Nanobody swaps against a dihydroneopterin aldolase

The target is 7,8-dihydroneopterin aldolase, a folate biosynthesis enzyme, from an Oscillospiraceae bacterium. The site is mainly helical surface, mixing hydrophobic and charged side chains, with adjoining loops.

Target sequence: MEECETMTSDRIIIKGLEIFAHHGVLPEEKRDGQYFYLDIELSVDLSAASVSDELGDTINYDEVCRIAGEVMTASVYDLIEKAAGEVCTALLKAFPTVEQVDLTLRKPSAPVCRKVDYAAVRLVRGRI

Starting nanobody: QVQLAESGGGLVQPGGSLRLSCSASGGDAPIYIMGWYRQAPGKQRELVASIIASGSDYTNYADSVKGRFTISRDNVEKRVYLEMNNLKPEDTAVYYCNAYTSAGDYWGQGTQVTVSS

Folding the sequences together gives this model.
Amino acid sequence: MEECETMTSDRIIIKGLEIFAHHGVLPEEKRDGQYFYLDIELSVDLSAASVSDELGDTINYDEVCRIAGEVMTASVYDLIEKAAGEVCTALLKAFPTVEQVDLTLRKPSAPVCRKVDYAAVRLVRGRI
Amino acid sequence: QVQLAESGGGLVQPGGSLRLSCSASGGDAPIYIMGWYRQAPGKQRELVASIIASGSDYTNYADSVKGRFTISRDNVEKRVYLEMNNLKPEDTAVYYCNAYTSAGDYWGQGTQVTVSS
Repeated sequence: MEECETMTSDRIIIKGLEIFAHHGVLPEEKRDGQYFYLDIELSVDLSAASVSDELGDTINYDEVCRIAGEVMTASVYDLIEKAAGEVCTALLKAFPTVEQVDLTLRKPSAPVCRKVDYAAVRLVRGRI
Repeated sequence: QVQLAESGGGLVQPGGSLRLSCSASGGDAPIYIMGWYRQAPGKQRELVASIIASGSDYTNYADSVKGRFTISRDNVEKRVYLEMNNLKPEDTAVYYCNAYTSAGDYWGQGTQVTVSS
């Protein structure tokens, strides 16, 4: 994978954002809910903010957590792929200066046939 | 289904001001983001300003309008304003209200803003 123009290496990182939600195929998952965790990396040029110390030159990570939580809890989806996709779309729309969202949605209580620490999906989304 | 109604467009001289208003009605889906986009003839629709519909009212602006335009919402959620000051001929476009919700992405019919010089 190679691009003609380089994406910024600067990142805003949120790791382990805990959200209680009801995503899942099984009726008990939809009824009872469970904890999900988001790891979010936003590719965004931080050079201006790192010099200016102006809030307007960066992205407020509290707002990132807020909208991610709202999207995760506003609807109930069968698939964590769908939930993760909706969060990515919302983040790209909410923060126009973000070049790429790299997001992992972890589901530790996933009902699988073997013991796992978690099942997860990772989505990498840029602007179209 | 959310419906958006814009008002406030019109014809104005360079340096003038306009205030756009947009109200959202219908549907109970939470609104995450409201904003204004514009499209001039022969150009792609572009973001002008957006506001996250949360307690913080976090805002974003296109570089071309920073310092001249202000997006806000009132205490009654689902209404958003765009105050446009020091208008320039390049601001001439159809301005669209947008709401991004848990049920989808919704657009108004658009309102024409013409800055004549």

Numbering is sequential along each chain, with no antibody scheme. All structures and changes in binding here are predictions, not measurements. Each candidate is compared with the parent sequence, the best design up to that point.

1. The binder's Tyr32 (CDR1), which rests on target Glu70, Val71 and Ala74, goes to Arg, and Tyr58 (CDR2), which lies against target Glu63 and Phe95, goes to Lys. The candidate scores far below the parent sequence. No reliable binding mode emerges. Nearby glutamates probably cannot compensate for losing the rings, though neither swap can be blamed separately.

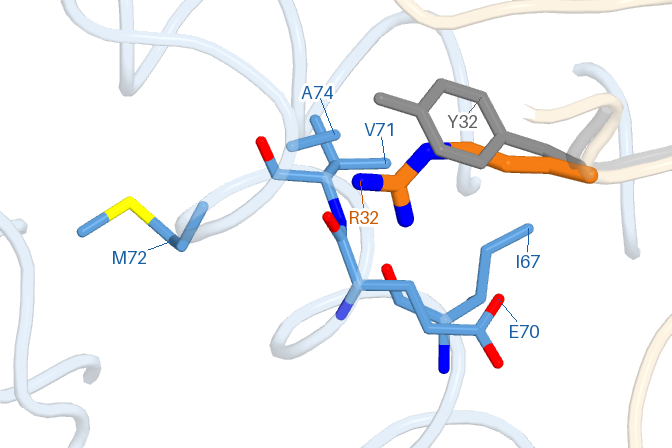
Tyr32 to Arg overlaid on the parent pose near target Glu70, Val71 and Ala74, with old side chains gray, new ones orange and target residues blue. Throughout, dashed lines are the polar contacts of just the one model drawn; the discussion ignores those that don't recur across predictions.

2. Tyr32 to Glu comes with Tyr100 to Asn. In CDR3, Tyr100 hydrogen bonds to target Glu86 and covers Thr89, Ala90 and Lys93. This is expected to be a much weaker binder. Its placement is uncertain, plausibly because small polar groups replace broad packing surfaces.

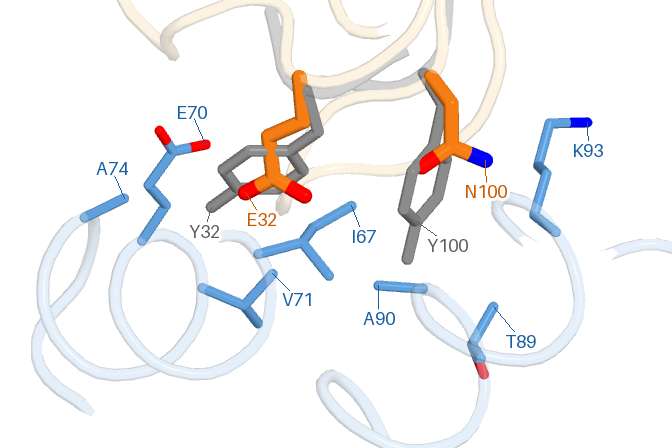
Tyr32 to Glu and Tyr100 to Asn overlaid on the parent pose near target Glu70, Val71, Ala90 and Lys93.

3. The same tyrosines, beside target Val71 and Ala90 respectively, change again: Tyr32 to His and Tyr100 to Val. The pair scores far below the parent, without a dependable pose. Histidine is smaller and more polar, and valine much shorter, so either could spoil the packing.

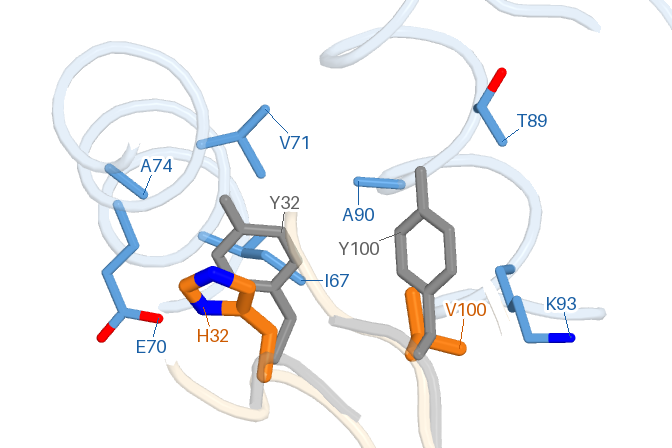
Tyr32 to His and Tyr100 to Val overlaid on the parent pose near target Val71, Ala74, Thr89 and Ala90.

4. Tyr32 to Phe, at the Val71 patch, joins Ser54 to Ala and Gly55 to Glu in CDR2. Ser54 only grazes target Glu63, Arg66 and Glu70, and Gly55 has no lasting contact. The candidate scores about level with the parent, which stays. Phe32 keeps tyrosine's contacts, suggesting the hydroxyl is dispensable. Ala54 brushes Glu70, Glu55 forms a salt bridge with target Arg66, and binder Ile33 reaches Ala90, all for no net predicted gain.

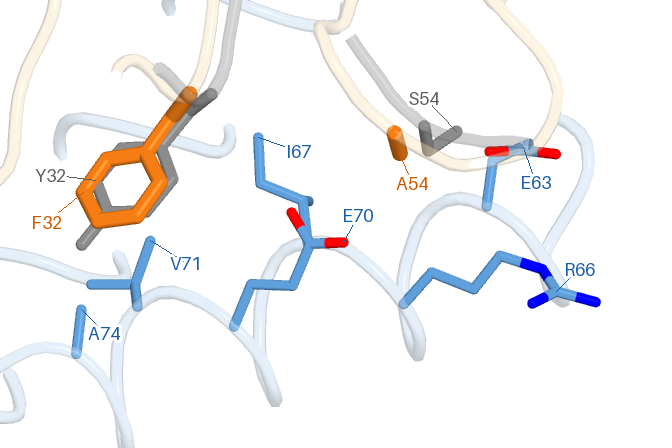
Tyr32 to Phe and Ser54 to Ala near target Glu63, Arg66, Glu70 and Val71.

5. Ser54 to His, at the interface edge, accompanies Tyr58 to Leu, which replaces the ring against target Glu63 and Phe95. A much weaker binder is expected, and the complex cannot be modelled with confidence. Leucine may fit poorly, or histidine may crowd the edge.

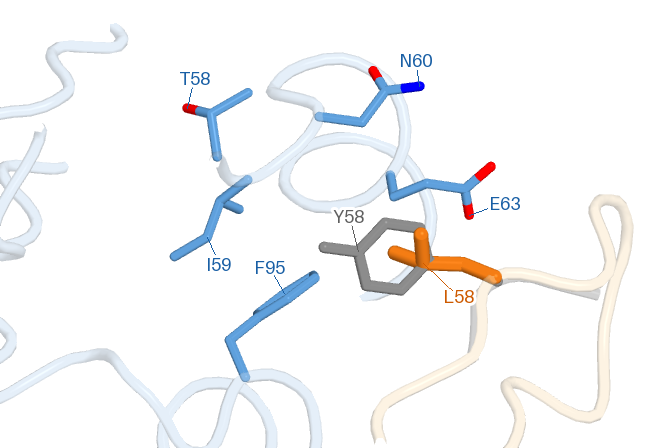
Tyr58 to Leu overlaid on the parent pose near target Glu63 and Phe95.

6. Tyr100 to Val is tried alone, changing the residue that spans target Glu86 to Lys93. It scores far below the parent and has no settled pose. This swap could by itself explain candidate 3, with valine probably too short to cover the helix.

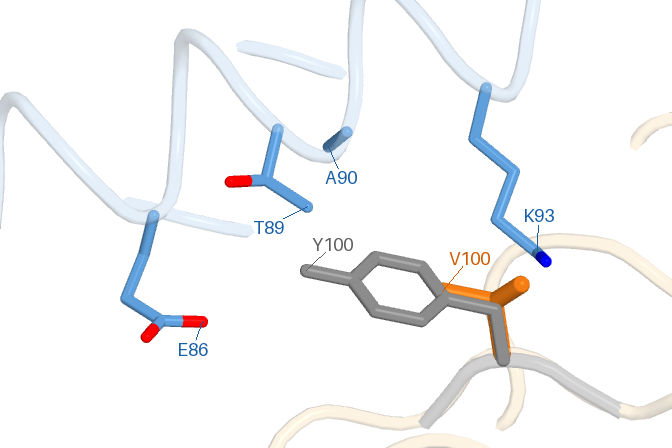
Tyr100 to Val overlaid on the parent pose near target Glu86, Thr89, Ala90 and Lys93.

7. Tyr32 to Val replaces the ring on target Glu70, Val71 and Ala74. The result is expected to be a far weaker binder, with no trustworthy placement. Since phenylalanine keeps those contacts, size and flatness seem to matter beyond simple hydrophobicity.

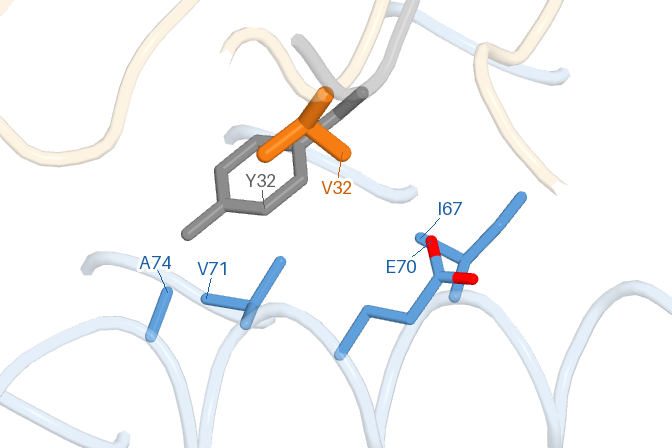
Tyr32 to Val near target Ile67, Glu70, Val71 and Ala74.

8. Ser56 (CDR2), hydrogen bonded to target Glu63, goes to Pro, and Tyr100, on the Lys93 helix, goes to Arg. Together they score far below the parent. The pose is unresolved. Proline removes a hydroxyl and constrains the loop, while arginine brings positive charge near target Lys93; either could be responsible.

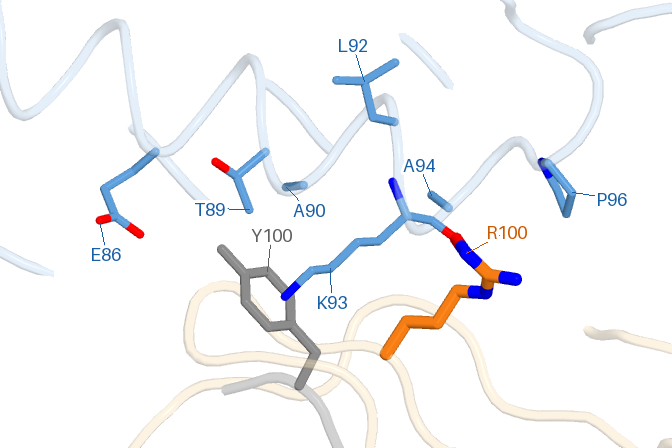
Tyr100 to Arg near target Glu86, Thr89, Ala90 and Lys93.

9. Ser54 to Gly removes a lightly contacting side chain, and Tyr58 to Trp enlarges the ring beside target Glu63 and Phe95. This candidate scores far below the parent, with no convincing complex. Tryptophan may be too bulky, or glycine may loosen CDR2.

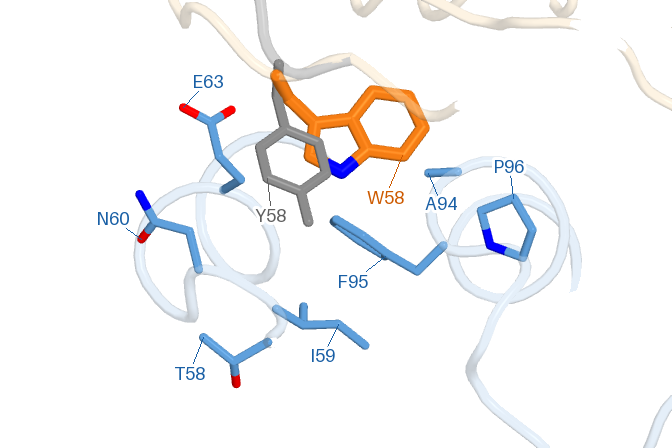
Tyr58 to Trp overlaid on the parent pose near target Glu63, Phe95 and Pro96.

10. Asp105 to Ile changes the CDR3 residue that forms a salt bridge with target Lys93. It is expected to be a much weaker binder, and no reliable pose is found. Isoleucine cannot balance the lysine's charge, which suggests that pairing matters.

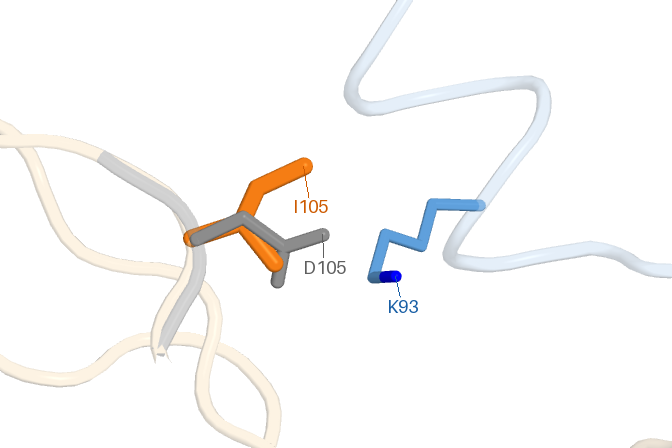
Asp105 to Ile overlaid on the parent pose near target Lys93.

11. Tyr32 to Asp is a single swap at the ring touching target Glu70, Val71 and Ala74. It scores far below the parent and cannot be placed confidently. Aspartate likely covers too little surface and may repel Glu70.

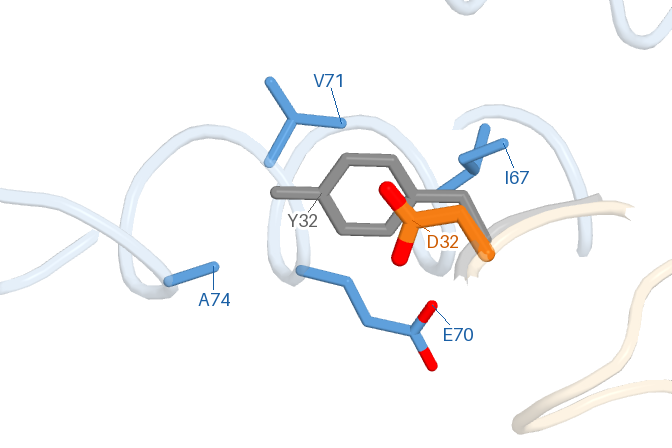
Tyr32 to Asp overlaid on the parent pose near target Glu70, Val71 and Ala74.

12. Tyr100 to Ile alters the side chain lying across target Thr89, Ala90 and Lys93. A far weaker binder is expected, its orientation uncertain. Like valine, branched isoleucine seems a poor substitute for a flat ring.

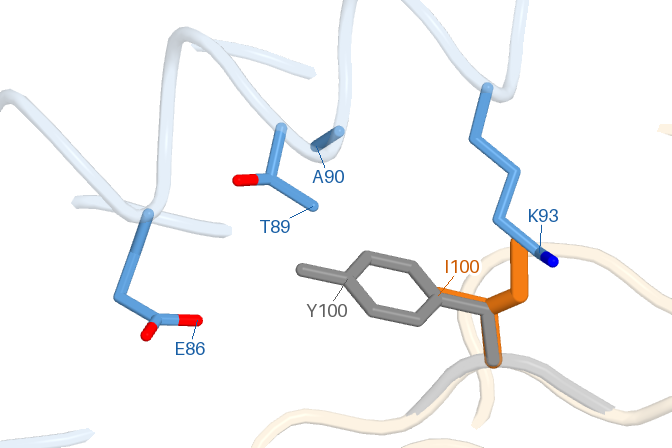
Tyr100 to Ile overlaid on the parent pose near target Glu86, Thr89, Ala90 and Lys93.

13. Ile33 to Val shortens a CDR1 residue touching target Ile67, Lys93 and Ala94. The candidate scores above the parent and becomes the new parent sequence. Val33 touches only Ala94, and binder Asn60 loses its hydrogen bond to the Ala94 backbone. These contacts do not explain the gain.

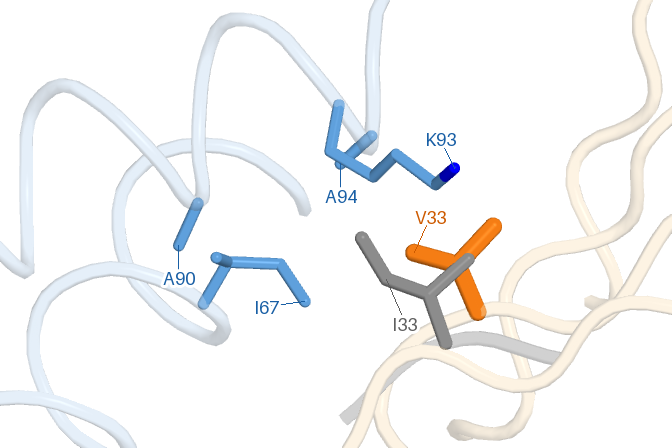
Ile33 to Val near target Ile67, Ala90, Lys93 and Ala94.

14. On the Val33 parent, the swaps are Met34 to Val, Tyr58 to His and Tyr100 to Phe. Here Met34 has no stable target contact, Tyr58 rests on Phe95, and Tyr100 covers Thr89, Ala90 and Lys93. This is expected to be a much stronger binder, and all the swaps carry forward. The pose shifts: His58 touches and hydrogen bonds to Glu63, Phe100 adds packing on Glu86, and Val34 stays out of contact. Binder Leu47 meets target Lys93, and binder Ser50 contacts Ala94 and hydrogen bonds to its backbone. Hydrogen bonds from binder Tyr37 to Lys93 and Ser56 to Glu63 disappear. The new rings may seat better, but no swap can be credited alone.

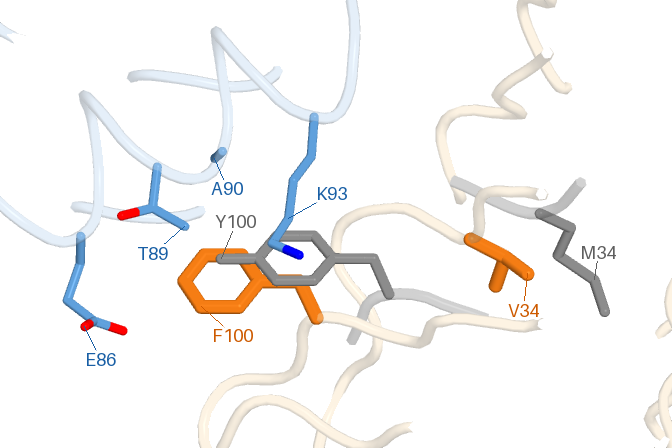
Tyr100 to Phe and Met34 to Val, with target Glu86, Thr89, Ala90 and Lys93.

15. Tyr32 to Phe, on target Glu70, Val71 and Ala74, is paired with Ser102 to Gln in CDR3, where serine just skims target Ala74, Ser75 and Tyr77. The candidate scores above the parent, and both swaps stay. Phe32 keeps Val71 and Ala74 but leaves Glu70, while Gln102 lies against Ala74 and hydrogen bonds to Ser75. Glutamine's reach plausibly helps, though it is never tested alone.

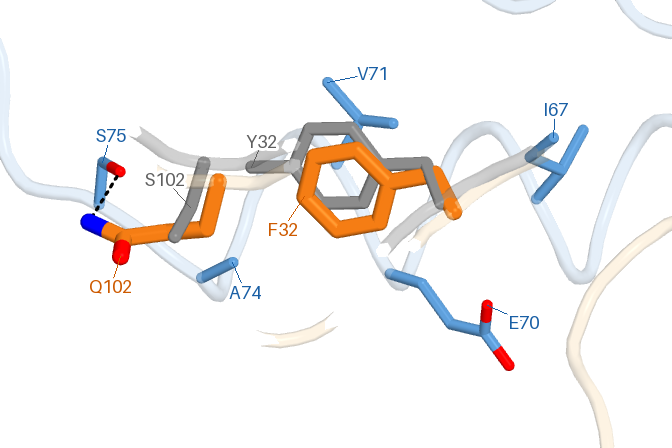
Tyr32 to Phe and Ser102 to Gln near target Val71, Ala74 and Ser75.

Candidate 15 is the best overall, scoring far above the starting nanobody with a confidently modelled interface. It carries Phe32, Val33, Val34, His58, Phe100 and Gln102.

Final sequence: QVQLAESGGGLVQPGGSLRLSCSASGGDAPIFVVGWYRQAPGKQRELVASIIASGSDHTNYADSVKGRFTISRDNVEKRVYLEMNNLKPEDTAVYYCNAFTQAGDYWGQGTQVTVSS

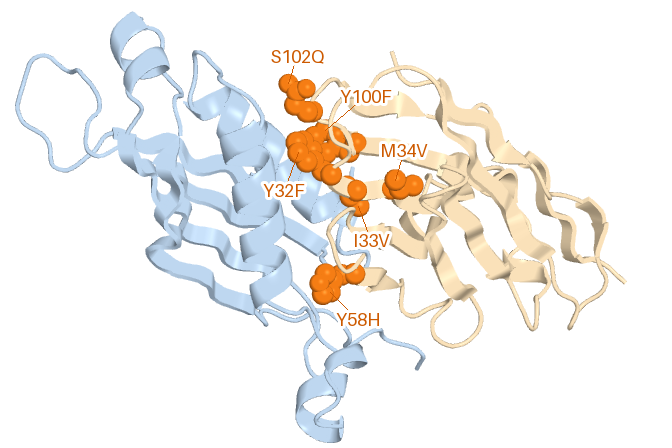
The final complex, target pale blue and binder pale orange, with side chains that differ from the start as orange spheres.

For this target, the predictions favor flat aromatic rings at binder position 32, over target Val71 and Ala74, and position 100, over Glu86, Thr89, Ala90 and Lys93. Phenylalanine serves at both. Target Lys93 wants an acidic partner in binder Asp105, accompanied by a hydrogen bond from Asn98.

Around target Ala94, Phe95 and Pro96, the favored design packs Val33, Leu47 and Ile52, with Ser50 and Asn60 bonding to the Ala94 backbone. It offers hydrogen bonding side chains to target Glu63 and Ser75 through His58 and Gln102, although their support comes from combined swaps.

Avoid short or branched replacements at 32 and 100, an acid at 32, and loss of the charge at 105. Lys, Leu and Trp at 58, Pro at 56, and Arg at 32 or 100 also look unfavorable, with less certainty because each appears only alongside another swap.